Scientist: The target is a reverse transcriptase from Aromia moschata, possibly a single domain of it: MDGRINHTQLKKEFQEKYKSRVTKLLNTLLSGGNLIKAINSWAVPVLTYSFGIVKWSVNDLDELDRLTRRLLTKFRHLHTNSSVIRLYLPRRRGGRGLLNIKNQCLNQEASLRRKLLTNRDPLITAVAREDAGYTPLSLGCELIPVDLQMDIK

The starting nanobody, numbered sequentially along its chain, is: QVQLVESGGGSVQAGGSLRLSCAASGKLIPFLFIGWFRQAPGKEREGVAALSTVKGGTYYADSVKGRFTVSLDNAKNTVYLQMNSLKPEDTALYYCAAVYDLGYNPLDPSEYDYWGQGTQVTVSA

Modelled complex:
């Protein structure tokens, strides 16, 4: 209510939209690789769009990946004792090719950082160093200063 | 065309410590993941430790958890593997590797595109 982005509320809305899309696909006659392709191409983009709007923690992202696996198990597309490695392994390597949501977020953040680090425009460089309290919502992914990355261990 | 060079390998008695270094000819920060891998004679290359350069933290093989620590020093453009409480089973050729995009498993060698030549670690009983 104070004009700040309510990340908790938006996360819930994106998670519910994602869950709704996955559940709709699981209630179709799609099976095997076509189901996974549909999840990757229709449901996952709800979340990848959100990476530029809300700050997802690593724990949040892991919970989204667990939600996906629970739904697949509930609808009998993943056995309880199955190795999750094969679920995410690319299809060309004999896996099912499900996108890992956490790694999609990490890939986007690293890709954006690479673009900002190689940009020689002084204005863009200055904006990238601007205070850590702002997330450029209209620009997409959260910018994490390089020095902050060095401190996470 | 980034080149990775490992150093710090050597011989040590069981229970000892070593610190491996991985230096790069270009900046390491643009990579998403930097990892340490090892290969003992006659065995497949296996993941040991990996570090995300954004959020995501560090990852360790179960066999090294609590004994090994991976870290990045951006000022020196160097990744380290601190290896404590070394065992004869840790004897291997240790590789540094890096990748721009990760599919799933940061400890899977097939995820990585850039590799060093390796540094030998030998742990005697």
């Amino acid at each position: 209510m104070d004009g700040r982005i309510n990340h908790t509320q938006l996360k819930k809305e994106f998670q519910e939209k994602y869950k709704s899309r996955v559940t709709k696909l699981l209630n179709t006659l799609l099976s095997g690789g076509n189901l996974i392709k549909a999840i990757n191409s229709w449901a996952v983009p709800v979340l990848t769009y959100s990476f530029g709007i809300v700050k997802w923690s690593v724990n949040d992202l892991d919970e989204l990946d667990r939600l996906t696996r629970r739904l697949l198990t509930k609808f009998r597309h993943l056995h309880t004792n199955s190795s999750v490695i094969r679920l995410y392994l690319p299809r060309r390597r004999g896996g099912r090719g499900l996108l890992n949501i956490k790694n999609q977020c990490l890939n986007q953040e690293a890709s954006l950082r690479r673009k900002l680090l190689t940009n020689r425009d002084p204005l863009i460089t200055a904006v990238a160093r601007e205070d850590a309290g702002y997330t450029p919502l209209s620009l997409g992914c959260e910018l994490i200063p390089v020095d902050l990355q060095m401190d996470i261990k | 065309q980034v080149q990775l060079v490992e150093s710090g390998g050597g011989s040590v008695q069981a229970g000892g410590s070593l610190r491996l270094s991985c230096a790069a000819s270009g900046k390491l920060i643009p990579f998403l993941f930097i990892g340490w891998f090892r290969q003992a004679p006659g065995k497949e290359r296996e993941g040991v430790a990996a570090l995300s350069t954004v959020k995501g933290g560090t990852y360790y093989a179960d066999s090294v958890k609590g004994r090994f620590t991976v870290s990045l020093d951006n000022a020196k453009n160097t990744v380290y593997l601190q290896m404590n409480s070394l065992k004869p089973e840790d004897t291997a050729l240790y590789y540094c590797a890096a990748v721009y995009d990760l599919g799933y498993n940061p400890l899977d060698p097939s995820e990585y595109d850039y590799w060093g030549q390796g540094t030998q670690v030998t742990v005697s009983a």

Colleague: All structures and outcomes here are computed by structure prediction, with no binding measured.

Scientist: The first trial changes binder Tyr104 to Asp in CDR3. The tyrosine lies against target Ile85, Tyr88 and Asn100, and its backbone hydrogen-bonds to Asn103.

Colleague: The variant comes out far behind in the prediction, with no reliable placement on the target. A small, charged side chain probably cannot replace a broad ring on this largely hydrophobic patch.

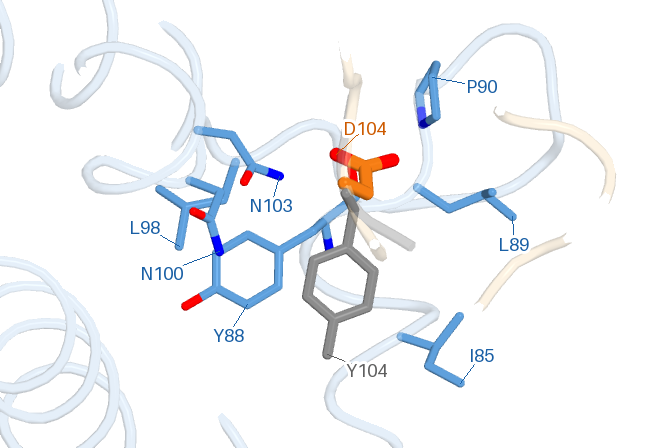
Tyr104 to Asp near target Ile85, Tyr88, Asn100 and Asn103, with the old side chain gray, the new one orange and target residues blue. Only one of the repeated predictions is pictured each time, with dashes for its possible hydrogen bonds; the text counts only contacts that most of the models share.

Scientist: What about Tyr100 to Arg, also in CDR3? The tyrosine rests on target Arg114 and makes a backbone hydrogen bond to it.

Colleague: Predicted affinity decreases. The arginine keeps both interactions but brings a positive charge beside Arg114, so repulsion is a likely cause. The pose also moves, and binder Phe31 loses its hydrogen bond to target Arg113.

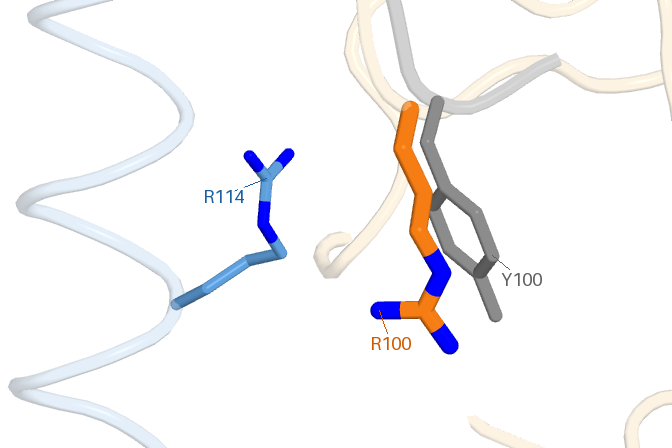
Tyr100 to Arg beside target Arg114.

Scientist: And Leu102 to Val? This CDR3 leucine touches target Asn103, and its backbone bonds to Asn107.

Colleague: It scores about level, so the starting design remains the running best. Valine keeps the backbone bond but no longer reaches Asn103. As the pose adjusts, binder Asp101 loses a salt bridge to target Arg114, while binder Tyr104 gains contacts with target Leu89, Pro90 and Arg93. These changes may roughly cancel.

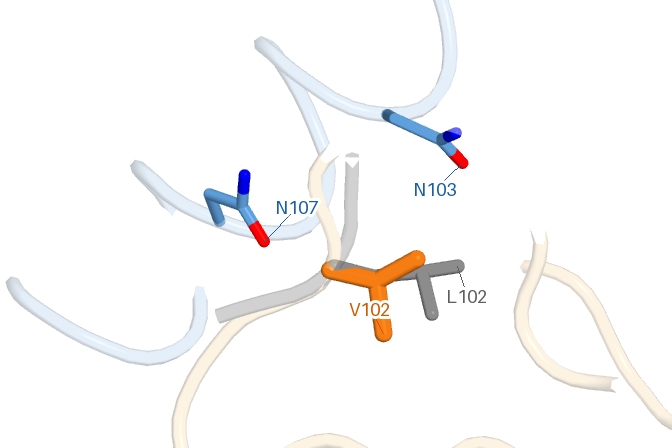
Leu102 to Val with target Asn103 and Asn107.

Scientist: In CDR2, Gly57 has no consistent contact with the target. What does Gly57 to Phe do?

Colleague: The modelled interface deteriorates. The ring reaches target Val58 and Leu106, but the binder shifts and its Lys55 stops packing against target Val58 and Glu109. The added bulk seems to displace an existing contact.

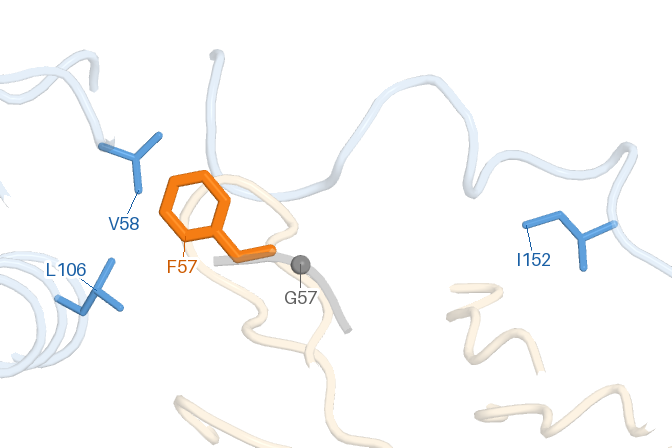
Gly57 to Phe near target Val58 and Leu106.

Scientist: How about Gly57 to Trp, at that same contact-free position?

Colleague: That is far inferior by the score, and no dependable complex emerges. Together, the two replacements suggest there is little room for a ring, or that the loop needs glycine's flexibility.

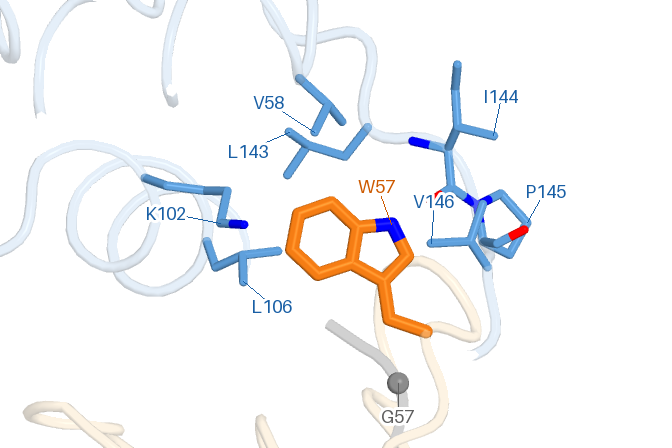
Gly57 to Trp near target Val58, Lys102 and Leu106.

Scientist: In CDR1, Leu32 sits against Leu106, Asn107 and Ala110 on a target helix. What happens with Leu32 to Ser?

Colleague: Predicted affinity increases, and this becomes the running best. Serine touches Asn107 and hydrogen-bonds to it. The pose shifts, costing the backbone bonds from binder Ile29 and Phe31 to target Arg113 and from binder Tyr100 to target Arg114. A small polar partner for the asparagine's amide apparently outweighs those losses.

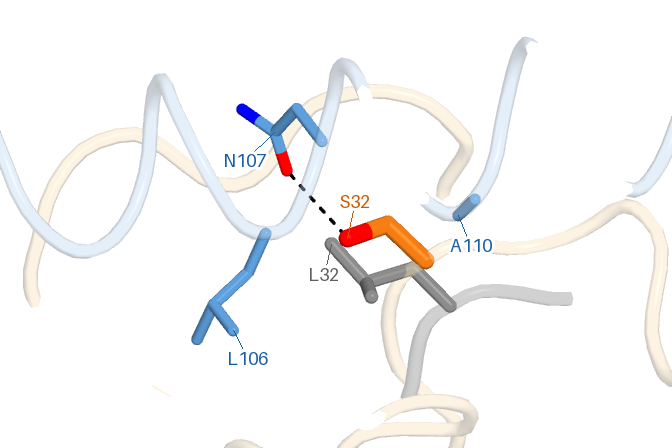
Leu32 to Ser with target Leu106, Asn107 and Ala110.

Scientist: With Ser32 in place, Asp101 in CDR3 lies against target Asn107. What of Asp101 to Ile?

Colleague: It scores far below the running best and has no trustworthy pose. A branched, hydrophobic side chain may suit this polar spot poorly, or may disturb the loop's shape.

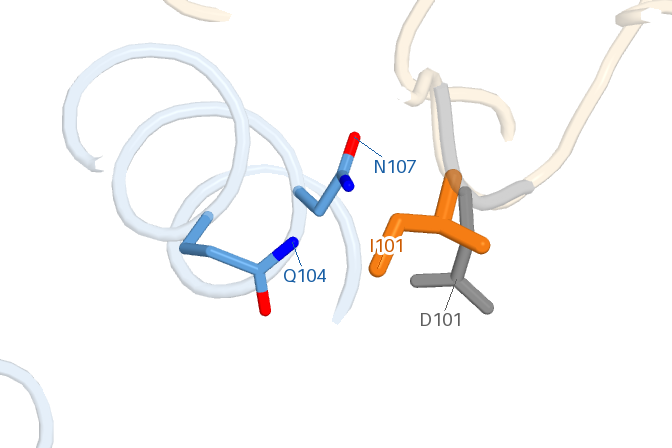
Asp101 to Ile near target Gln104 and Asn107, with the variant overlaid on the earlier pose.

Scientist: And Asp101 to Asn, starting from the same contact with target Asn107?

Colleague: The modelled interface deteriorates sharply. Asparagine still touches Asn107. In the shifted pose, binder Ser110 loses its backbone bond to target Arg93, while binder Asp108 gains a salt bridge there. That hardly explains so large a drop. Both replacements remove the negative charge, so the charge itself may matter.

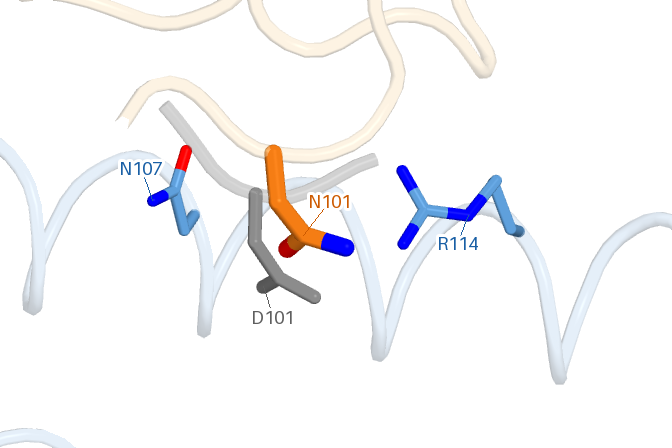
Asp101 to Asn with target Asn107 and Arg114.

Scientist: Phe33 in CDR1 rests on target Leu106. How does Phe33 to His fare?

Colleague: It comes out well behind in the prediction, a large loss. Histidine still meets Leu106, but the binder moves and its Lys55 loses packing with target Glu109. A smaller, more polar ring is probably a poorer partner for leucine.

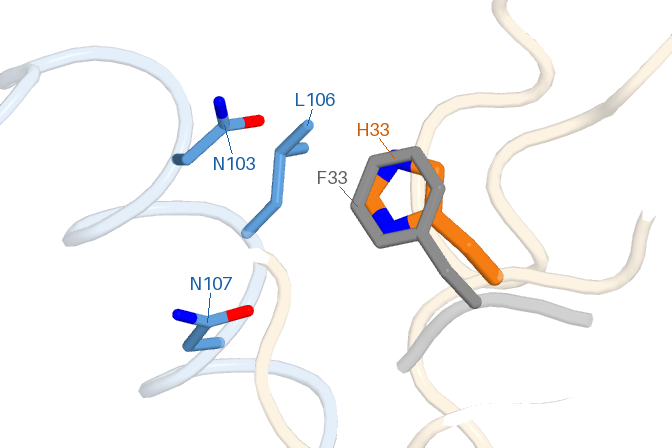
Phe33 to His with target Asn103, Leu106 and Asn107.

Scientist: What about Asp108 to Leu in CDR3? The aspartate bridged to target Arg93 at the start, but has no stable target contact in the running best.

Colleague: Predicted affinity decreases steeply. Leucine only grazes target Ile85, and the pose changes. Binder Ser110 loses a hydrogen bond to target Arg93, and binder Lys55 loses packing with target Glu109. An acid near Arg93 may help position the loop even without a lasting contact.

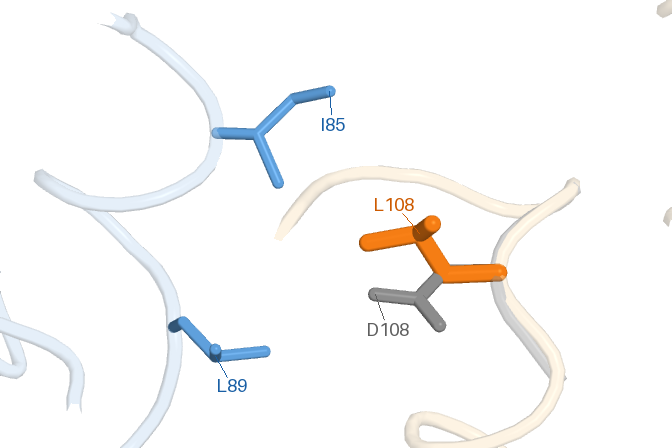
Asp108 to Leu near target Ile85 and Leu89, with the old binder overlaid on the new pose.

Scientist: Tyr104 now touches target Val84 as well as Ile85, Tyr88 and Asn100, and keeps its backbone bond to Asn103. What does Tyr104 to Asn give?

Colleague: A variant far inferior by the score, with no credible docked arrangement. Asparagine is neutral, so aspartate's charge was probably not the whole problem earlier. Losing the ring is the common factor.

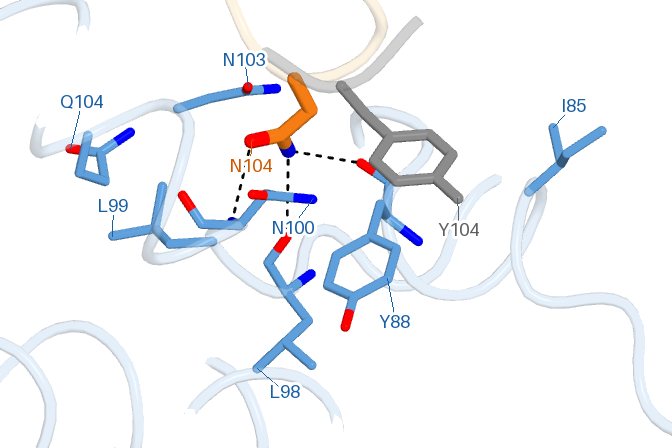
Tyr104 to Asn near target Ile85, Tyr88, Asn100 and Asn103.

Scientist: Consider Lys55 to His in CDR2. The lysine lies along target Val58, Leu106 and Glu109, forms a salt bridge with Glu109 and hydrogen-bonds to the backbone of Trp56.

Colleague: The modelled interface deteriorates greatly. Histidine retains Val58 and Leu106 in a shifted pose, but both polar links disappear. Lysine likely fits because its long carbon chain covers hydrophobic residues while delivering a positive charge beyond them.

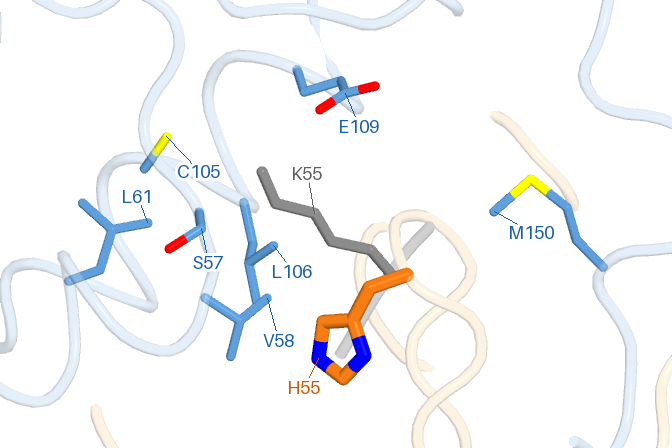
Lys55 to His with target Val58, Leu106 and Glu109.

Scientist: Glu111 in CDR3 only brushes target Arg93. What happens with Glu111 to Trp?

Colleague: It scores far below the running best, and the prediction cannot place it with confidence. So faint a contact doesn't explain that. Losing an acid near Arg93 or crowding the loop are both possible causes.

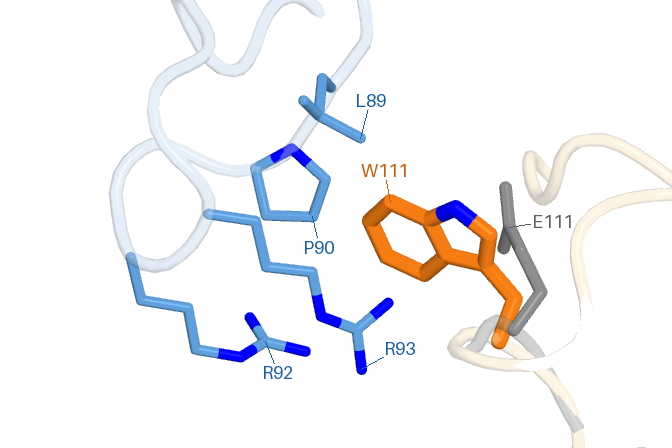
Glu111 to Trp near target Arg92 and Arg93, with the variant overlaid on the earlier pose.

Scientist: And Val54 to Tyr? This CDR2 valine nestles against target Leu106, Glu109 and Ala110.

Colleague: Predicted affinity decreases by a wide margin. Tyrosine leaves those residues and lies against target Arg113. Binder Tyr59 gains a hydrogen bond to target Lys102, but binder Thr53 loses its backbone bond to Arg113, and binder Lys55 and Ser110 also lose contacts. The ring looks too large for valine's niche.

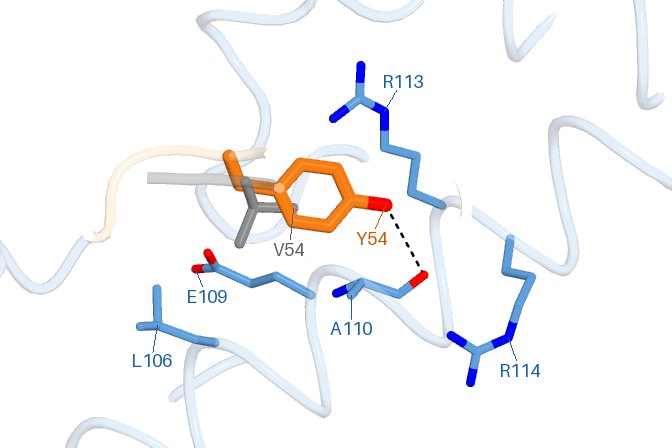
Val54 to Tyr with target Leu106, Glu109, Ala110 and Arg113.

Scientist: Its neighbor Thr53 makes a backbone hydrogen bond to target Arg113. How does Thr53 to Asp do?

Colleague: It comes out far behind in the prediction, without a convincing pose. An acid near arginine might seem attractive, but threonine may support the shape of CDR2 in a way aspartate cannot. The contacts leave the cause open.

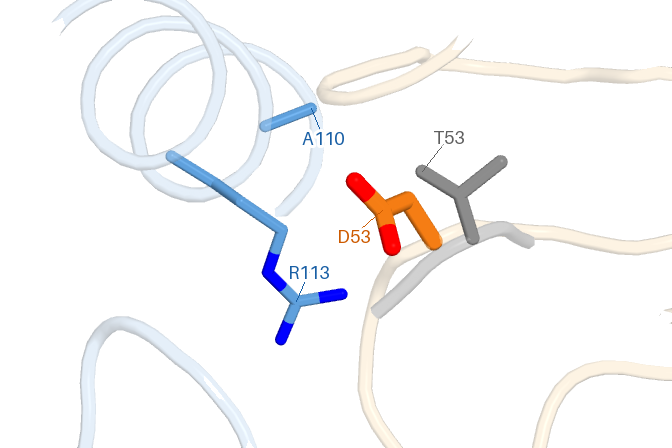
Thr53 to Asp near target Ala110 and Arg113, with the variant overlaid on the earlier pose.

Scientist: What about Phe33 to Gln, replacing the ring that rests on target Leu106?

Colleague: That is much inferior by the score, and no reliable complex forms in the model. As with histidine, a more polar side chain seems unable to stand in for phenylalanine against the leucine.

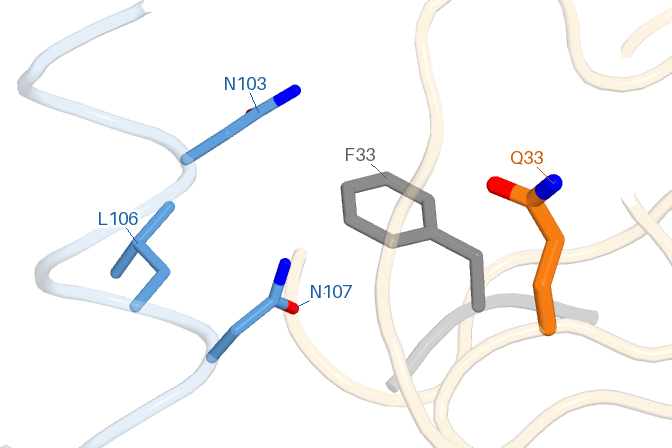
Phe33 to Gln near target Asn103, Leu106 and Asn107.

Scientist: Ser110 in CDR3 hydrogen-bonds to Arg93, on a target loop, through both backbone and side chain. What does Ser110 to Glu do?

Colleague: The modelled interface improves, making this the running best. Glutamate lies against Arg93 without serine's hydrogen bonds, and binder Asp108 regains its salt bridge to that arginine. Extra negative charge probably suits this area, although the bridge belongs to Asp108 rather than the new residue.

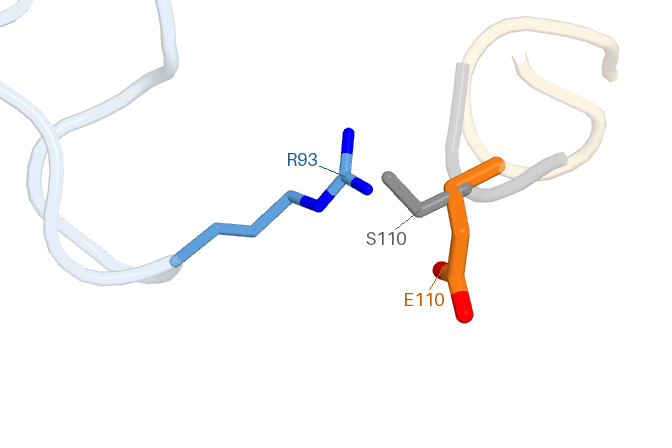
Ser110 to Glu beside target Arg93.

Scientist: And Tyr104 to Gln? In the running best, the tyrosine contacts target Ile85, Tyr88 and Asn100, with its backbone bonded to Asn103.

Colleague: It scores far below that design. In a shifted pose, glutamine keeps Tyr88 and the Asn103 bond, and adds a hydrogen bond to the backbone of Asn100, but loses Ile85. As with aspartate and asparagine, a polar group apparently cannot make up for the ring's broad surface.

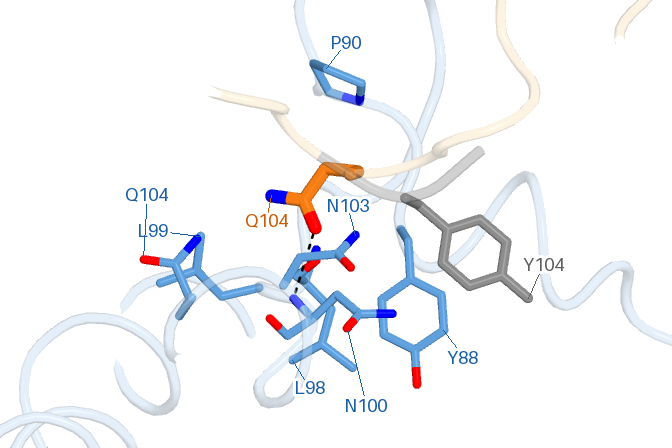
Tyr104 to Gln with target Tyr88, Asn100 and Asn103.

Scientist: Which design is best overall?

Colleague: The one carrying Leu32 to Ser and Ser110 to Glu. It comes out far ahead of the start in the prediction, and its interface is modelled with confidence: QVQLVESGGGSVQAGGSLRLSCAASGKLIPFSFIGWFRQAPGKEREGVAALSTVKGGTYYADSVKGRFTVSLDNAKNTVYLQMNSLKPEDTALYYCAAVYDLGYNPLDPEEYDYWGQGTQVTVSA

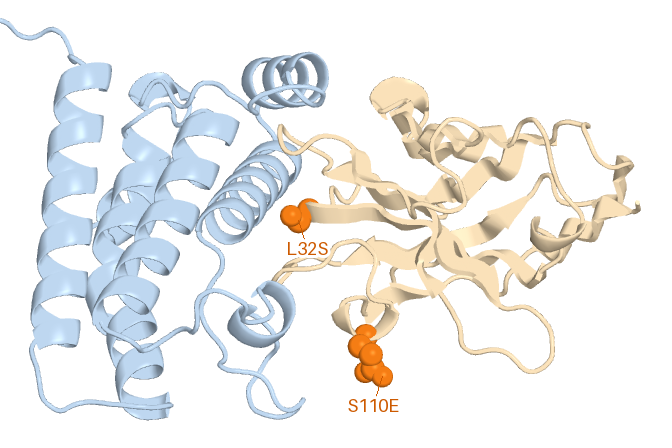
The whole final complex, with the target pale blue, the binder pale orange and the side chains changed from the start as orange spheres.

Scientist: So what does this target want from a binder?

Colleague: The predictions favor hydrophobic cover on its helices: binder Tyr104 on target Ile85 and Tyr88, binder Phe33 on target Leu106, and the compact binder Val54 between target Leu106, Glu109 and Ala110. They also favor well-placed polar partners, with the long, positive Lys55 reaching target Glu109 and the small Ser32 bonding to target Asn107. The backbones of binder Pro30, Leu102 and Gly103 add bonds to target Arg114, Asn107 and Asn103, respectively.

Near target Arg93, the predictions favor acids at binder positions 108, 110 and 111. Binder Asp101 and Thr53 are also worth keeping, though the reasons are less clear. In the binder, the changes to avoid are polar replacements at 33 and 104, bulky rings at 54 and 57, and a positive charge at 100, beside target Arg114.